The starting design is a nanobody modelled against a MoaD/ThiS family protein from unclassified Candidatus Bathyarchaeota.

Target sequence: MKTINVKVKFIGIFKGALGGGEASIKLKEESPLRELIRELAKLSPRLGHMLIDPELGDPRPNAVILVNGMEITILNGLDTRMRNGDEVVLIPVTHGG

Starting nanobody: EVQLVESGGGLVQPGRSLTLSCAASGFTVSDYSMGWYRQAPGKQRELVAAIFHEIIFYADSVKGRFTISRDNAKNSIYLQMNSLRPEDTALYYCAAYDPDETGRYYWGQGTQVTVSS

Co-folded model of the target and the binder:
């Protein structure tokens, strides 16, 4: 079984939820972004509450999601497949701290 | 009863390694979000590393030096700490929460790591 490393940058209130602005996340090769987001939200209840609905990691209600600097709407959305070395940035759209 | 028991802390010189262990009972570690936190004197408790399913998280301050792992057969998690620095000195806690319930955290008693010459 092969794993990959993905970097996640947390901006604003998401940064506060984990106690840090950047993390290295290890996950299974070929994981879709939606699985990354769903699992990431389960690492911390505060982050999960702020970031997504329980069913979807929809970026419009709570977050803009960038993969390697590109917003996911120009990629495959939440079906975007993660690759080793990818950088995901989570930017809050509706909250101050 | 849910219990988390940390061990493996100690006094070590800079550049050396330690392995922390957290033995869990009363729940299955693979079903919970498991993590290592640390708290230095006068500072807030901070997340160091976490594991949930296929997701492993490291704080930037420890990335590349620390490794979290899970042993489902022993119902335990570990933190391998390499290249230790004086700023890693802290009380290290094992923590667990059930992501399918509203956020009840369980904490161990903590194990002290002191990095000093």
């Amino acid at each position: 079984m092969k794993t990959i490393n993905v970097k996640v940058k947390f901006i604003g209130i998401f940064k506060g939820a984990l106690g840090g602005g950047e993390a290295s996340i290890k996950l299974k090769e070929e994981s879709p972004l939606r699985e990354l987001i769903r699992e990431l939200a389960k690492l911390s209840p505060r982050l999960g509450h702020m970031l997504i609905d329980p069913e979807l990691g929809d970026p419009r209600p709570n977050a803009v999601i960038l993969v390697n600097g590109m917003e996911i709407t120009i990629l495959n959305g939440l079906d975007t497949r993660m690759r080793n070395g990818d950088e995901v940035v989570l930017i809050p759209v509706t909250h101050g701290g | 009863e849910v219990q988390l028991v940390e061990s493996g802390g100690g006094l070590v010189q800079p550049g050396r390694s330690l392995t922390l262990s957290c033995a869990a009972s009363g729940f299955t570690v693979s079903d919970y979000s498991m993590g290592w936190y640390r708290q230095a004197p006068g500072k807030q408790r901070e997340l160091v590393a976490a594991i949930f399913h296929e997701i492993i998280f490291y704080a930037d301050s420890v990335k590349g030096r620390f490794t979290i792992s899970r042993d489902n057969a022993k119902n335990s998690i570990y933190l391998q700490m390499n290249s230790l620095r004086p700023e890693d000195t802290a009380l290290y806690y094992c923590a667990a929460y059930d992501p399918d319930e509203t956020g009840r955290y369980y904490w161990g008693q903590g194990t002290q790591v002191t990095v000093s010459s």

Numbering runs sequentially along each chain, not by an antibody scheme, and residues belong to the binder unless marked as the target's. CDR2 supplies much of the interface: Phe52 rests on target Lys42, His53 hydrogen-bonds to target Glu39, Ile55 sits among target Ile25, Glu39 and Leu43, and Phe57 covers target Leu18 and Ala23. Ser33 in CDR1 hydrogen-bonds to the backbone of target Leu43. In CDR3, Tyr97 and Tyr105 lie against target Pro45, and Pro99 against target Lys42. Framework Lys63 forms a salt bridge with target Glu22.

All structures and all effects on binding are computed, not measured. Each step changes the parent, meaning the best design so far, and is compared with it.

Problem: What does His53Tyr, in CDR2, do?

Solution: Computed binding goes down sharply. His53 lies against target Glu39 and hydrogen-bonds to it, whereas the tyrosine variant has no reliable placement on the target. Tyrosine can also donate a hydrogen bond, but its longer reach probably misplaces the donor.

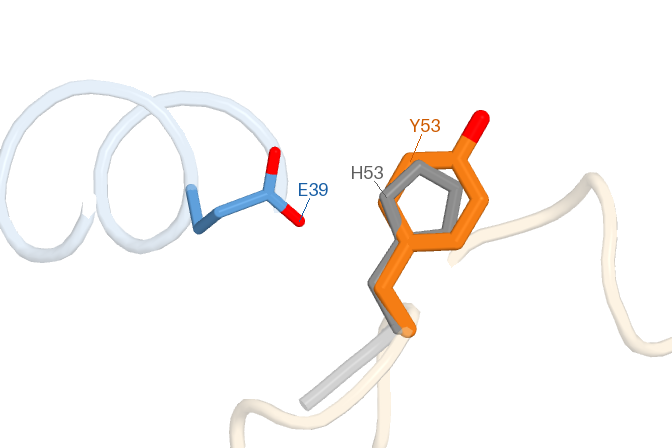
His53Tyr overlaid on the parent's pose near target Glu39, with the old side chain gray, the new one orange and the target blue. Throughout, dashed lines are the polar contacts of just the one model drawn; some don't hold up in repeat predictions, and the text doesn't count them.

Problem: How does Ile51Tyr, also in CDR2, fare?

Solution: The variant is predicted to bind worse. Ile51 only grazes target Leu43, and with tyrosine the pose becomes uncertain. So faint a contact explains little, though the larger ring may disturb the nanobody's own packing.

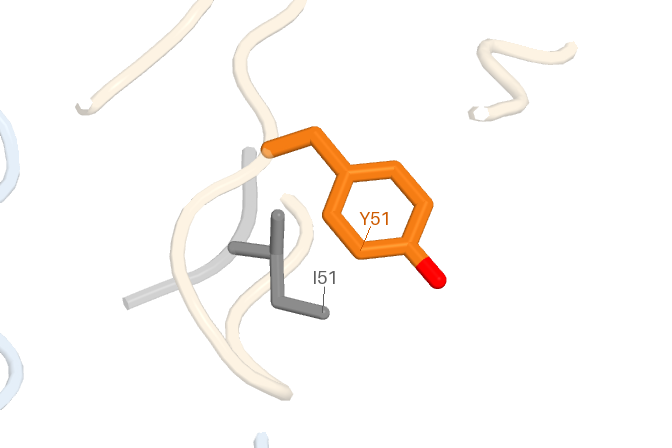
Ile51Tyr, with no target residue close enough to be drawn.

Problem: What follows from combining Ser33Ala in CDR1 with Tyr105Ile in CDR3?

Solution: The pair is predicted to be very damaging, and no convincing complex emerges. Alanine lacks the hydroxyl that bonds to the backbone of target Leu43, while isoleucine replaces the flat ring resting on target Pro45. Either loss could be responsible.

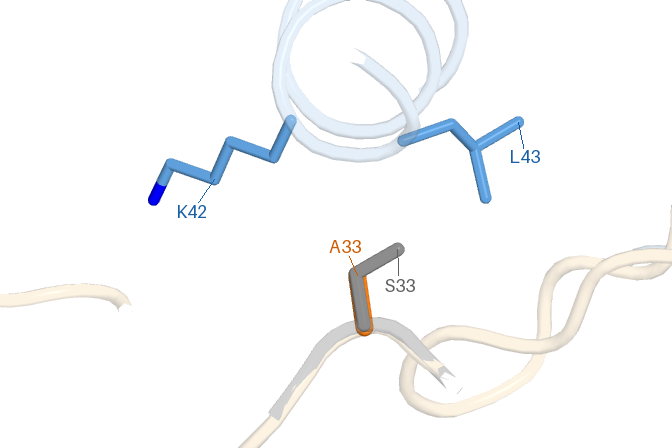
Ser33Ala overlaid on the parent's pose, beside target Lys42 and Leu43.

Problem: What is the effect of Tyr97Asp in CDR3?

Solution: The predicted effect is strongly negative. Tyr97 leans on target Pro45, a good match because aromatic rings pack well against proline. The aspartate variant has no dependable pose, plausibly because a short, charged side chain cannot cover that nonpolar surface.

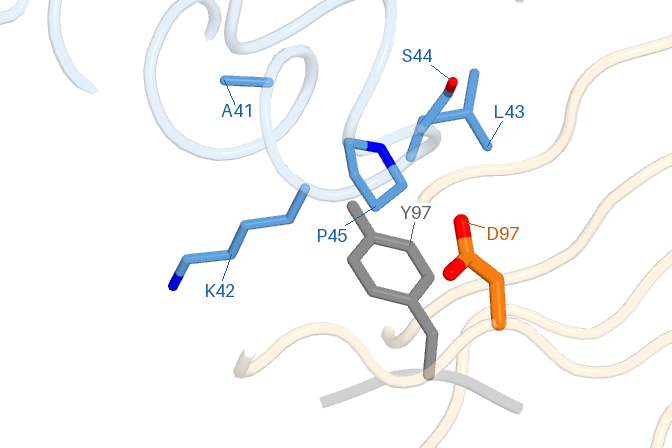
Tyr97Asp beside the target stretch from Ala41 to Pro45.

Problem: What about Tyr97Trp at the same position?

Solution: This swap is also computed to be highly unfavorable. The tyrosine's contact with target Pro45 gives way to an unsettled pose. Aromatic character alone seems insufficient, and the site may need the size or hydroxyl of tyrosine.

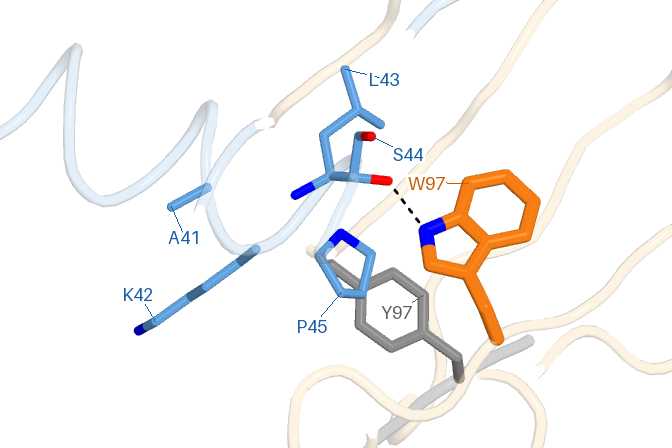
Tyr97Trp with target residues Ala41 through Pro45.

Problem: How does the design respond to Pro99Arg in CDR3?

Solution: It is predicted to bind much worse. Pro99 sits against target Lys42, and the arginine variant cannot be placed with confidence. Arginine probably brings positive charge near that lysine while removing proline's restraint on the loop. The starting design is still the parent.

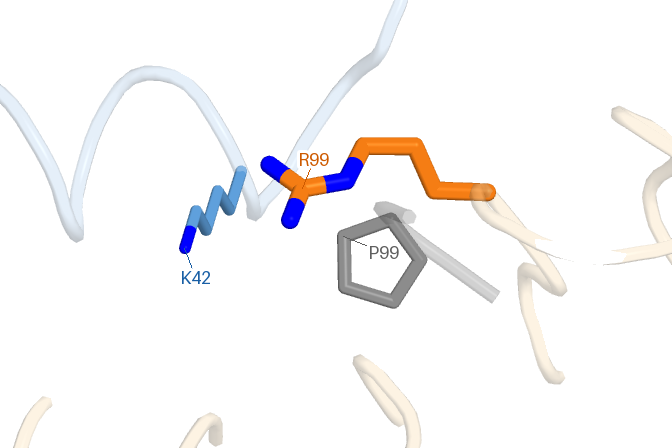
Pro99Arg overlaid on the parent's pose, next to target Lys42.

Problem: What happens with Tyr58Asn in CDR2?

Solution: Computed binding goes up greatly, and this variant becomes the parent. Tyr58 merely brushes target Glu22, whereas Asn58 makes a backbone-to-backbone hydrogen bond with it. Since that bond uses no side-chain atoms, the likely explanation is that the smaller residue lets CDR2 settle against the target strand.

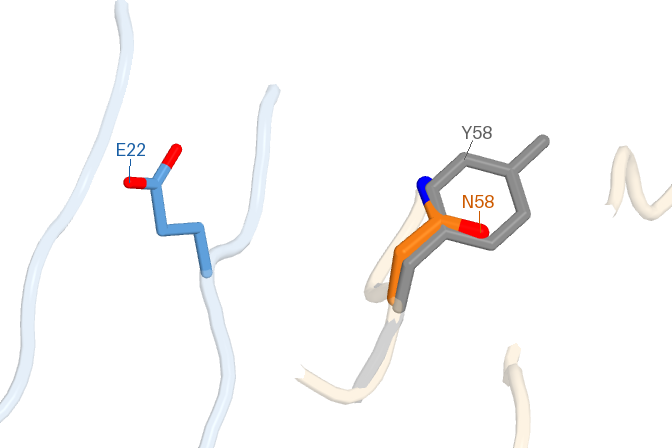
Tyr58Asn near target Glu22, with the earlier binder overlaid on the new pose.

Problem: What does Tyr105Met, in CDR3, do?

Solution: It is predicted to be tolerated, with essentially no change. Methionine lies on target Pro45 as tyrosine does, suggesting that a flexible nonpolar chain can stand in for the ring here. The parent keeps Tyr105.

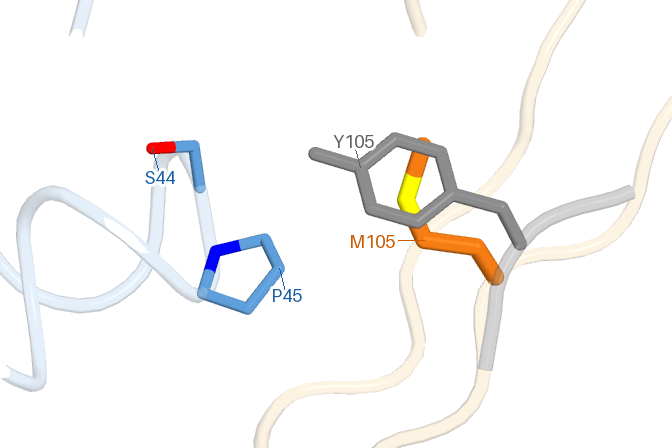
Tyr105Met beside target Ser44 and Pro45.

Problem: How do Ile55Gln in CDR2 and Thr102Ser in CDR3 fare together?

Solution: Their predicted effect is strongly negative, so neither is kept. In the parent, Ile55 nestles among target Ile25, Glu39, Leu40 and Leu43, while Thr102 has no consistent contact. The variant finds no clear pose. A polar amide in a largely hydrophobic pocket is the likelier cause, although this step does not separate the swaps.

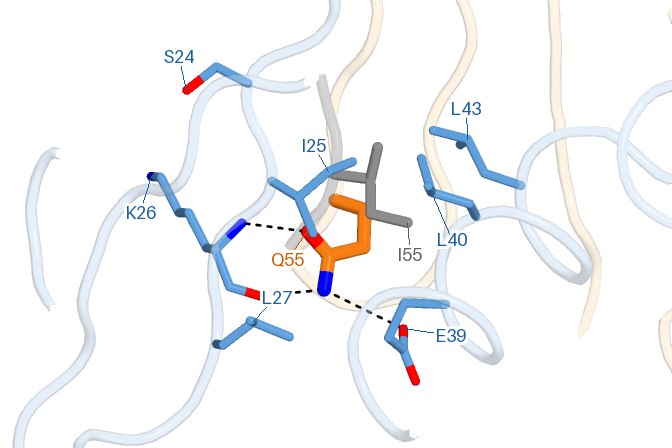
Ile55Gln among target residues including Ile25, Glu39, Leu40 and Leu43.

Problem: What comes of pairing Ile56Asn with Phe57Ala in CDR2?

Solution: Computed binding drops steeply, and the parent stands. Ile56 pairs its backbone with that of target Ser24, and Phe57 spreads across target Phe10, Leu18, Gly20 to Ala23, and Leu43. The variant's placement is unreliable. Alanine cannot cover that surface, and asparagine is less suited to an extended strand, so both may contribute.

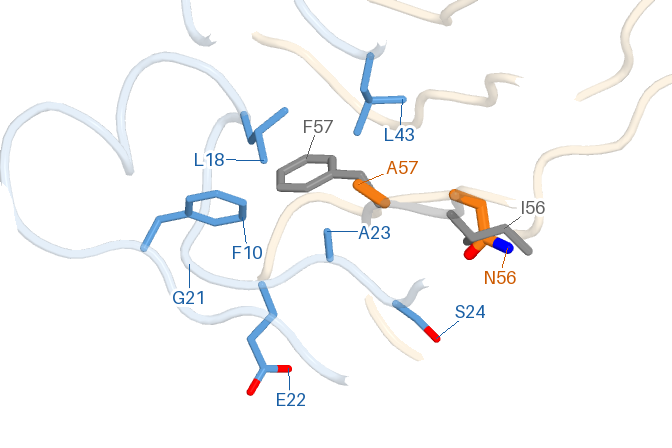
Ile56Asn and Phe57Ala with target residues including Phe10, Leu18, Ser24 and Leu43.

Problem: What is the effect of Ile55Tyr in CDR2?

Solution: The swap is predicted to be severely damaging and is dropped. Isoleucine fits between target Ile25, on a strand, and target Glu39, Leu40 and Leu43, on a helix. Tyrosine yields no trustworthy pose, probably because its ring is too large for that space.

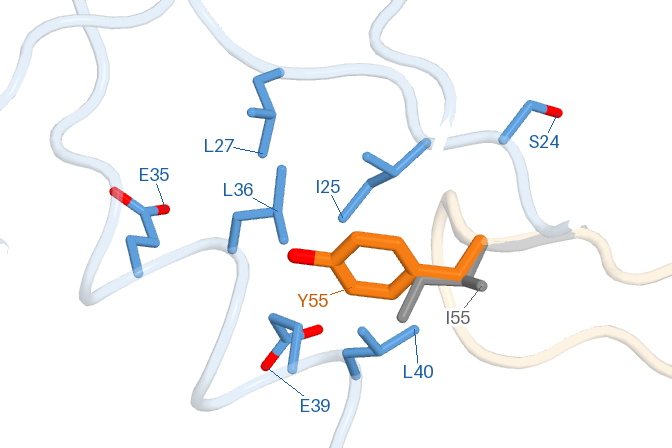
Ile55Tyr overlaid on the parent's pose, near target Ile25, Leu36, Glu39 and Leu40.

Problem: What happens when Phe52Tyr and Ile56Tyr are combined in CDR2?

Solution: The pair is predicted to be advantageous, and both swaps pass into the new parent. Tyr52 keeps the phenylalanine's contact with target Lys42 and adds target Leu43. Tyr56 preserves the backbone bond to target Ser24, while Tyr97 loses a contact with target Ser44. Broader coverage of the helix may help, but neither swap can be credited alone.

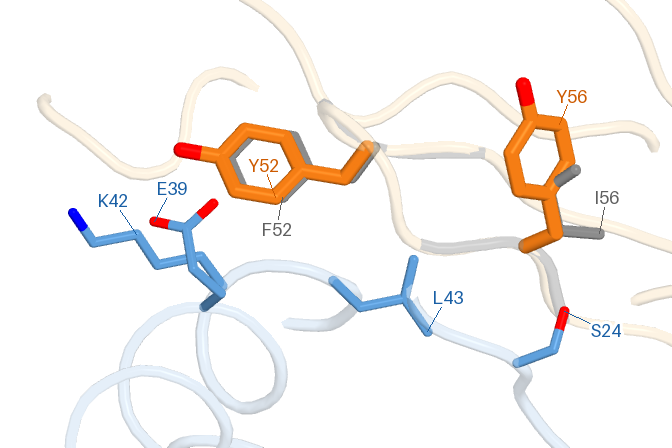
Phe52Tyr and Ile56Tyr with target Ser24, Glu39, Lys42 and Leu43.

Problem: How does the design respond to Glu54His plus Ala59Leu, both in CDR2?

Solution: It is predicted to bind worse, so the parent is unchanged. His54 retains the glutamate's backbone bond and packing with target Lys26. Leu59, like alanine, only skims target Gly20 and Gly21, now along with target Gly19, and Phe57 loses contact with target Phe10. Removing a negative charge beside a lysine may be costly, but the contacts do not settle the cause.

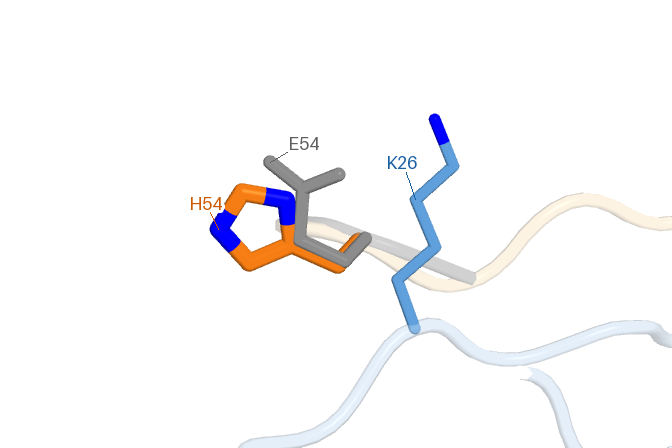
Glu54His next to target Lys26.

Problem: What does Ile55Val, in CDR2, do?

Solution: The swap is computed to be favorable and is carried forward. Valine touches the same target residues as isoleucine (Ile25, Glu39, Leu40 and Leu43), while Phe57 loses contacts with target Phe10 and Ala23. These contacts do not explain the gain. Valine, still branched and nonpolar but one carbon smaller, may fit a tight pocket more easily.

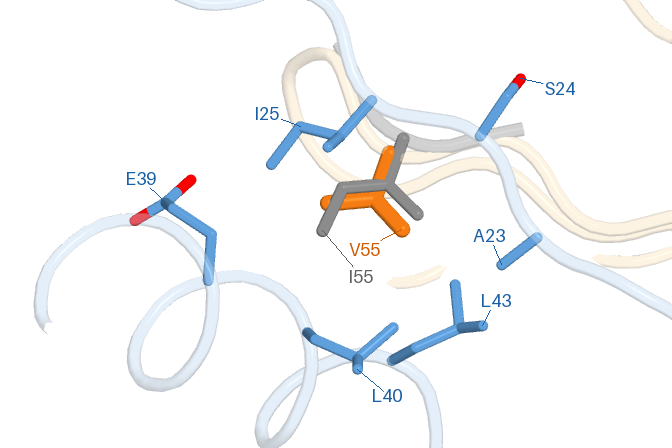
Ile55Val among target residues including Ile25, Glu39, Leu40 and Leu43.

Problem: How does Tyr56Thr, in CDR2, fare?

Solution: Computed binding goes down, and Tyr56 stays. Both residues make the backbone bond to target Ser24, so that bond does not account for the difference. The larger side chain may support the paired strands better.

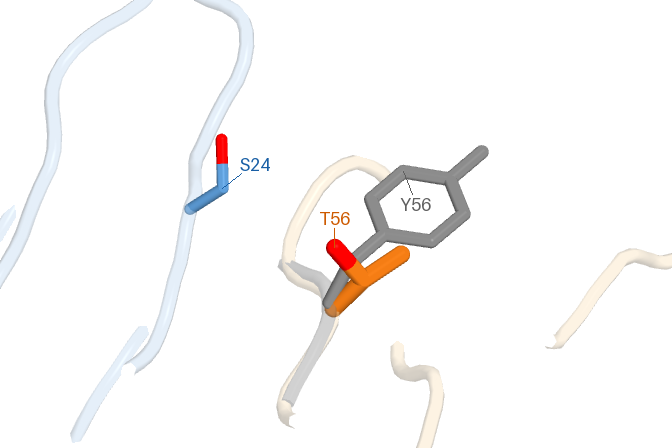
Tyr56Thr beside target Ser24.

Problem: What follows from Val55Phe in CDR2?

Solution: The variant is predicted to bind far worse, and Val55 remains. Valine's fit among target Ile25, Glu39, Leu40 and Leu43 gives way to an ill-defined pose. Phenylalanine is nonpolar yet fares as poorly as tyrosine does here, which points to excess bulk.

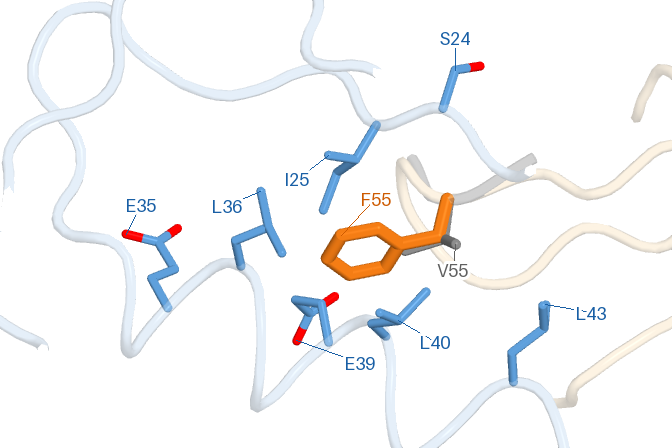
Val55Phe overlaid on the parent's pose, near target Ile25, Glu39, Leu40 and Leu43.

Problem: What is the effect of Asp100Glu in CDR3?

Solution: The predicted effect is neutral, and the parent keeps Asp100. Aspartate hardly reaches target Lys42, whereas the longer glutamate forms a salt bridge with it. The cost of shedding water and ordering two flexible side chains may cancel the attraction.

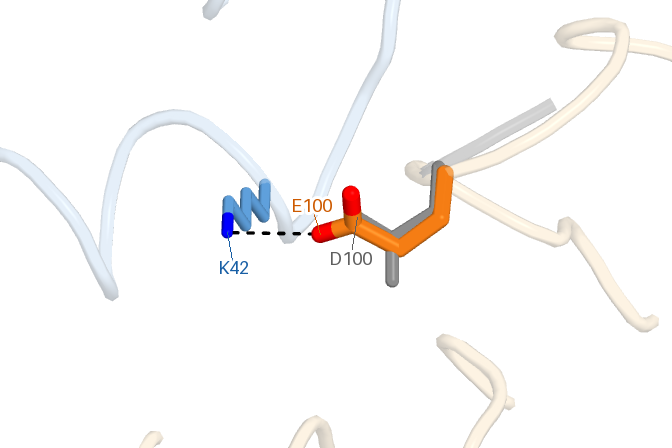
Asp100Glu next to target Lys42.

Problem: What happens with Tyr56Gly in CDR2?

Solution: The swap is computed to be highly unfavorable and is not kept. Tyr56 bonds through its backbone to target Ser24, and although glycine has the same bonding atoms, the variant has no assured pose. Its flexibility probably loosens the strand, consistent with a supporting role for the side chain.

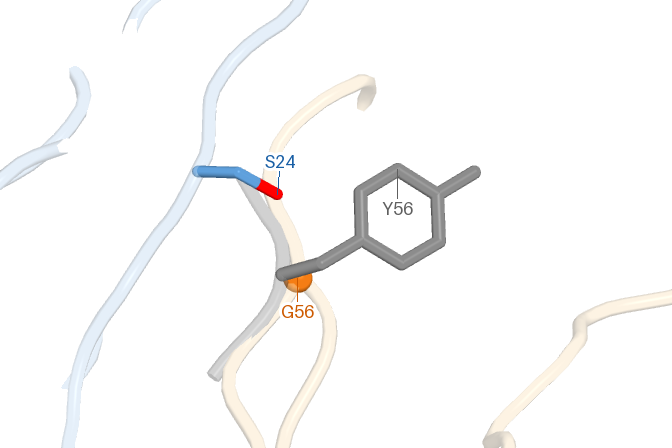
Tyr56Gly overlaid on the parent's pose, beside target Ser24.

The best design of the series carries Phe52Tyr, Ile55Val, Ile56Tyr and Tyr58Asn. It is predicted to bind far better than the start, and its interface is modelled with confidence.

Final nanobody: EVQLVESGGGLVQPGRSLTLSCAASGFTVSDYSMGWYRQAPGKQRELVAAIYHEVYFNADSVKGRFTISRDNAKNSIYLQMNSLRPEDTALYYCAAYDPDETGRYYWGQGTQVTVSS

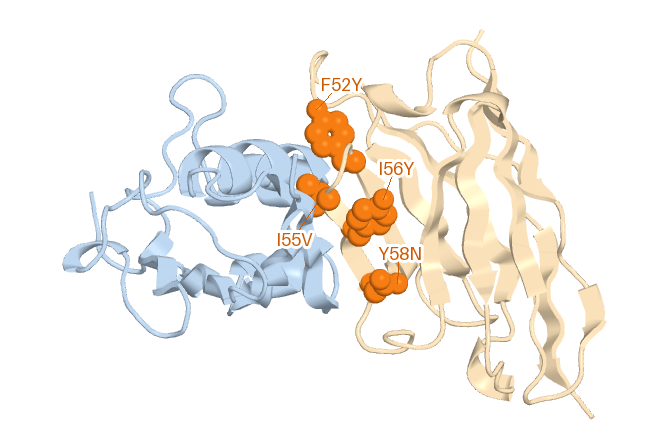
The whole final complex, with the target pale blue, the binder pale orange and the side chains that differ from the start as orange spheres.

Against this target, the predictions favor a binder whose backbone runs alongside the target's strand and adjoining loop. Glu54, Tyr56, Asn58 and framework Asp60 make backbone hydrogen bonds to target Lys26, Ser24, Glu22 and Gly20, respectively. Side chains still matter along this stretch: asparagine is strongly preferred to tyrosine at 58, and tyrosine to threonine or, especially, glycine at 56.

Between those bonds, the models favor a small, branched, nonpolar residue at 55, with valine the best tried, and retain Phe57 across target Leu18 and Leu43. Along the target helix, they favor His53 bonding to target Glu39, Pro99 on target Lys42 and Tyr97 on target Pro45, accompanied by Ser33 and Tyr52 at target Leu43. Position 105 accepts tyrosine or methionine.

The predictions argue against aromatic bulk at 55, tyrosine at 51 or 53, aspartate or tryptophan at 97, and arginine at 99. Glutamine at 55 and alanine at 33 or 57 are also suspect, though each appears only alongside another swap. An added salt bridge from position 100 to target Lys42 brings no computed gain.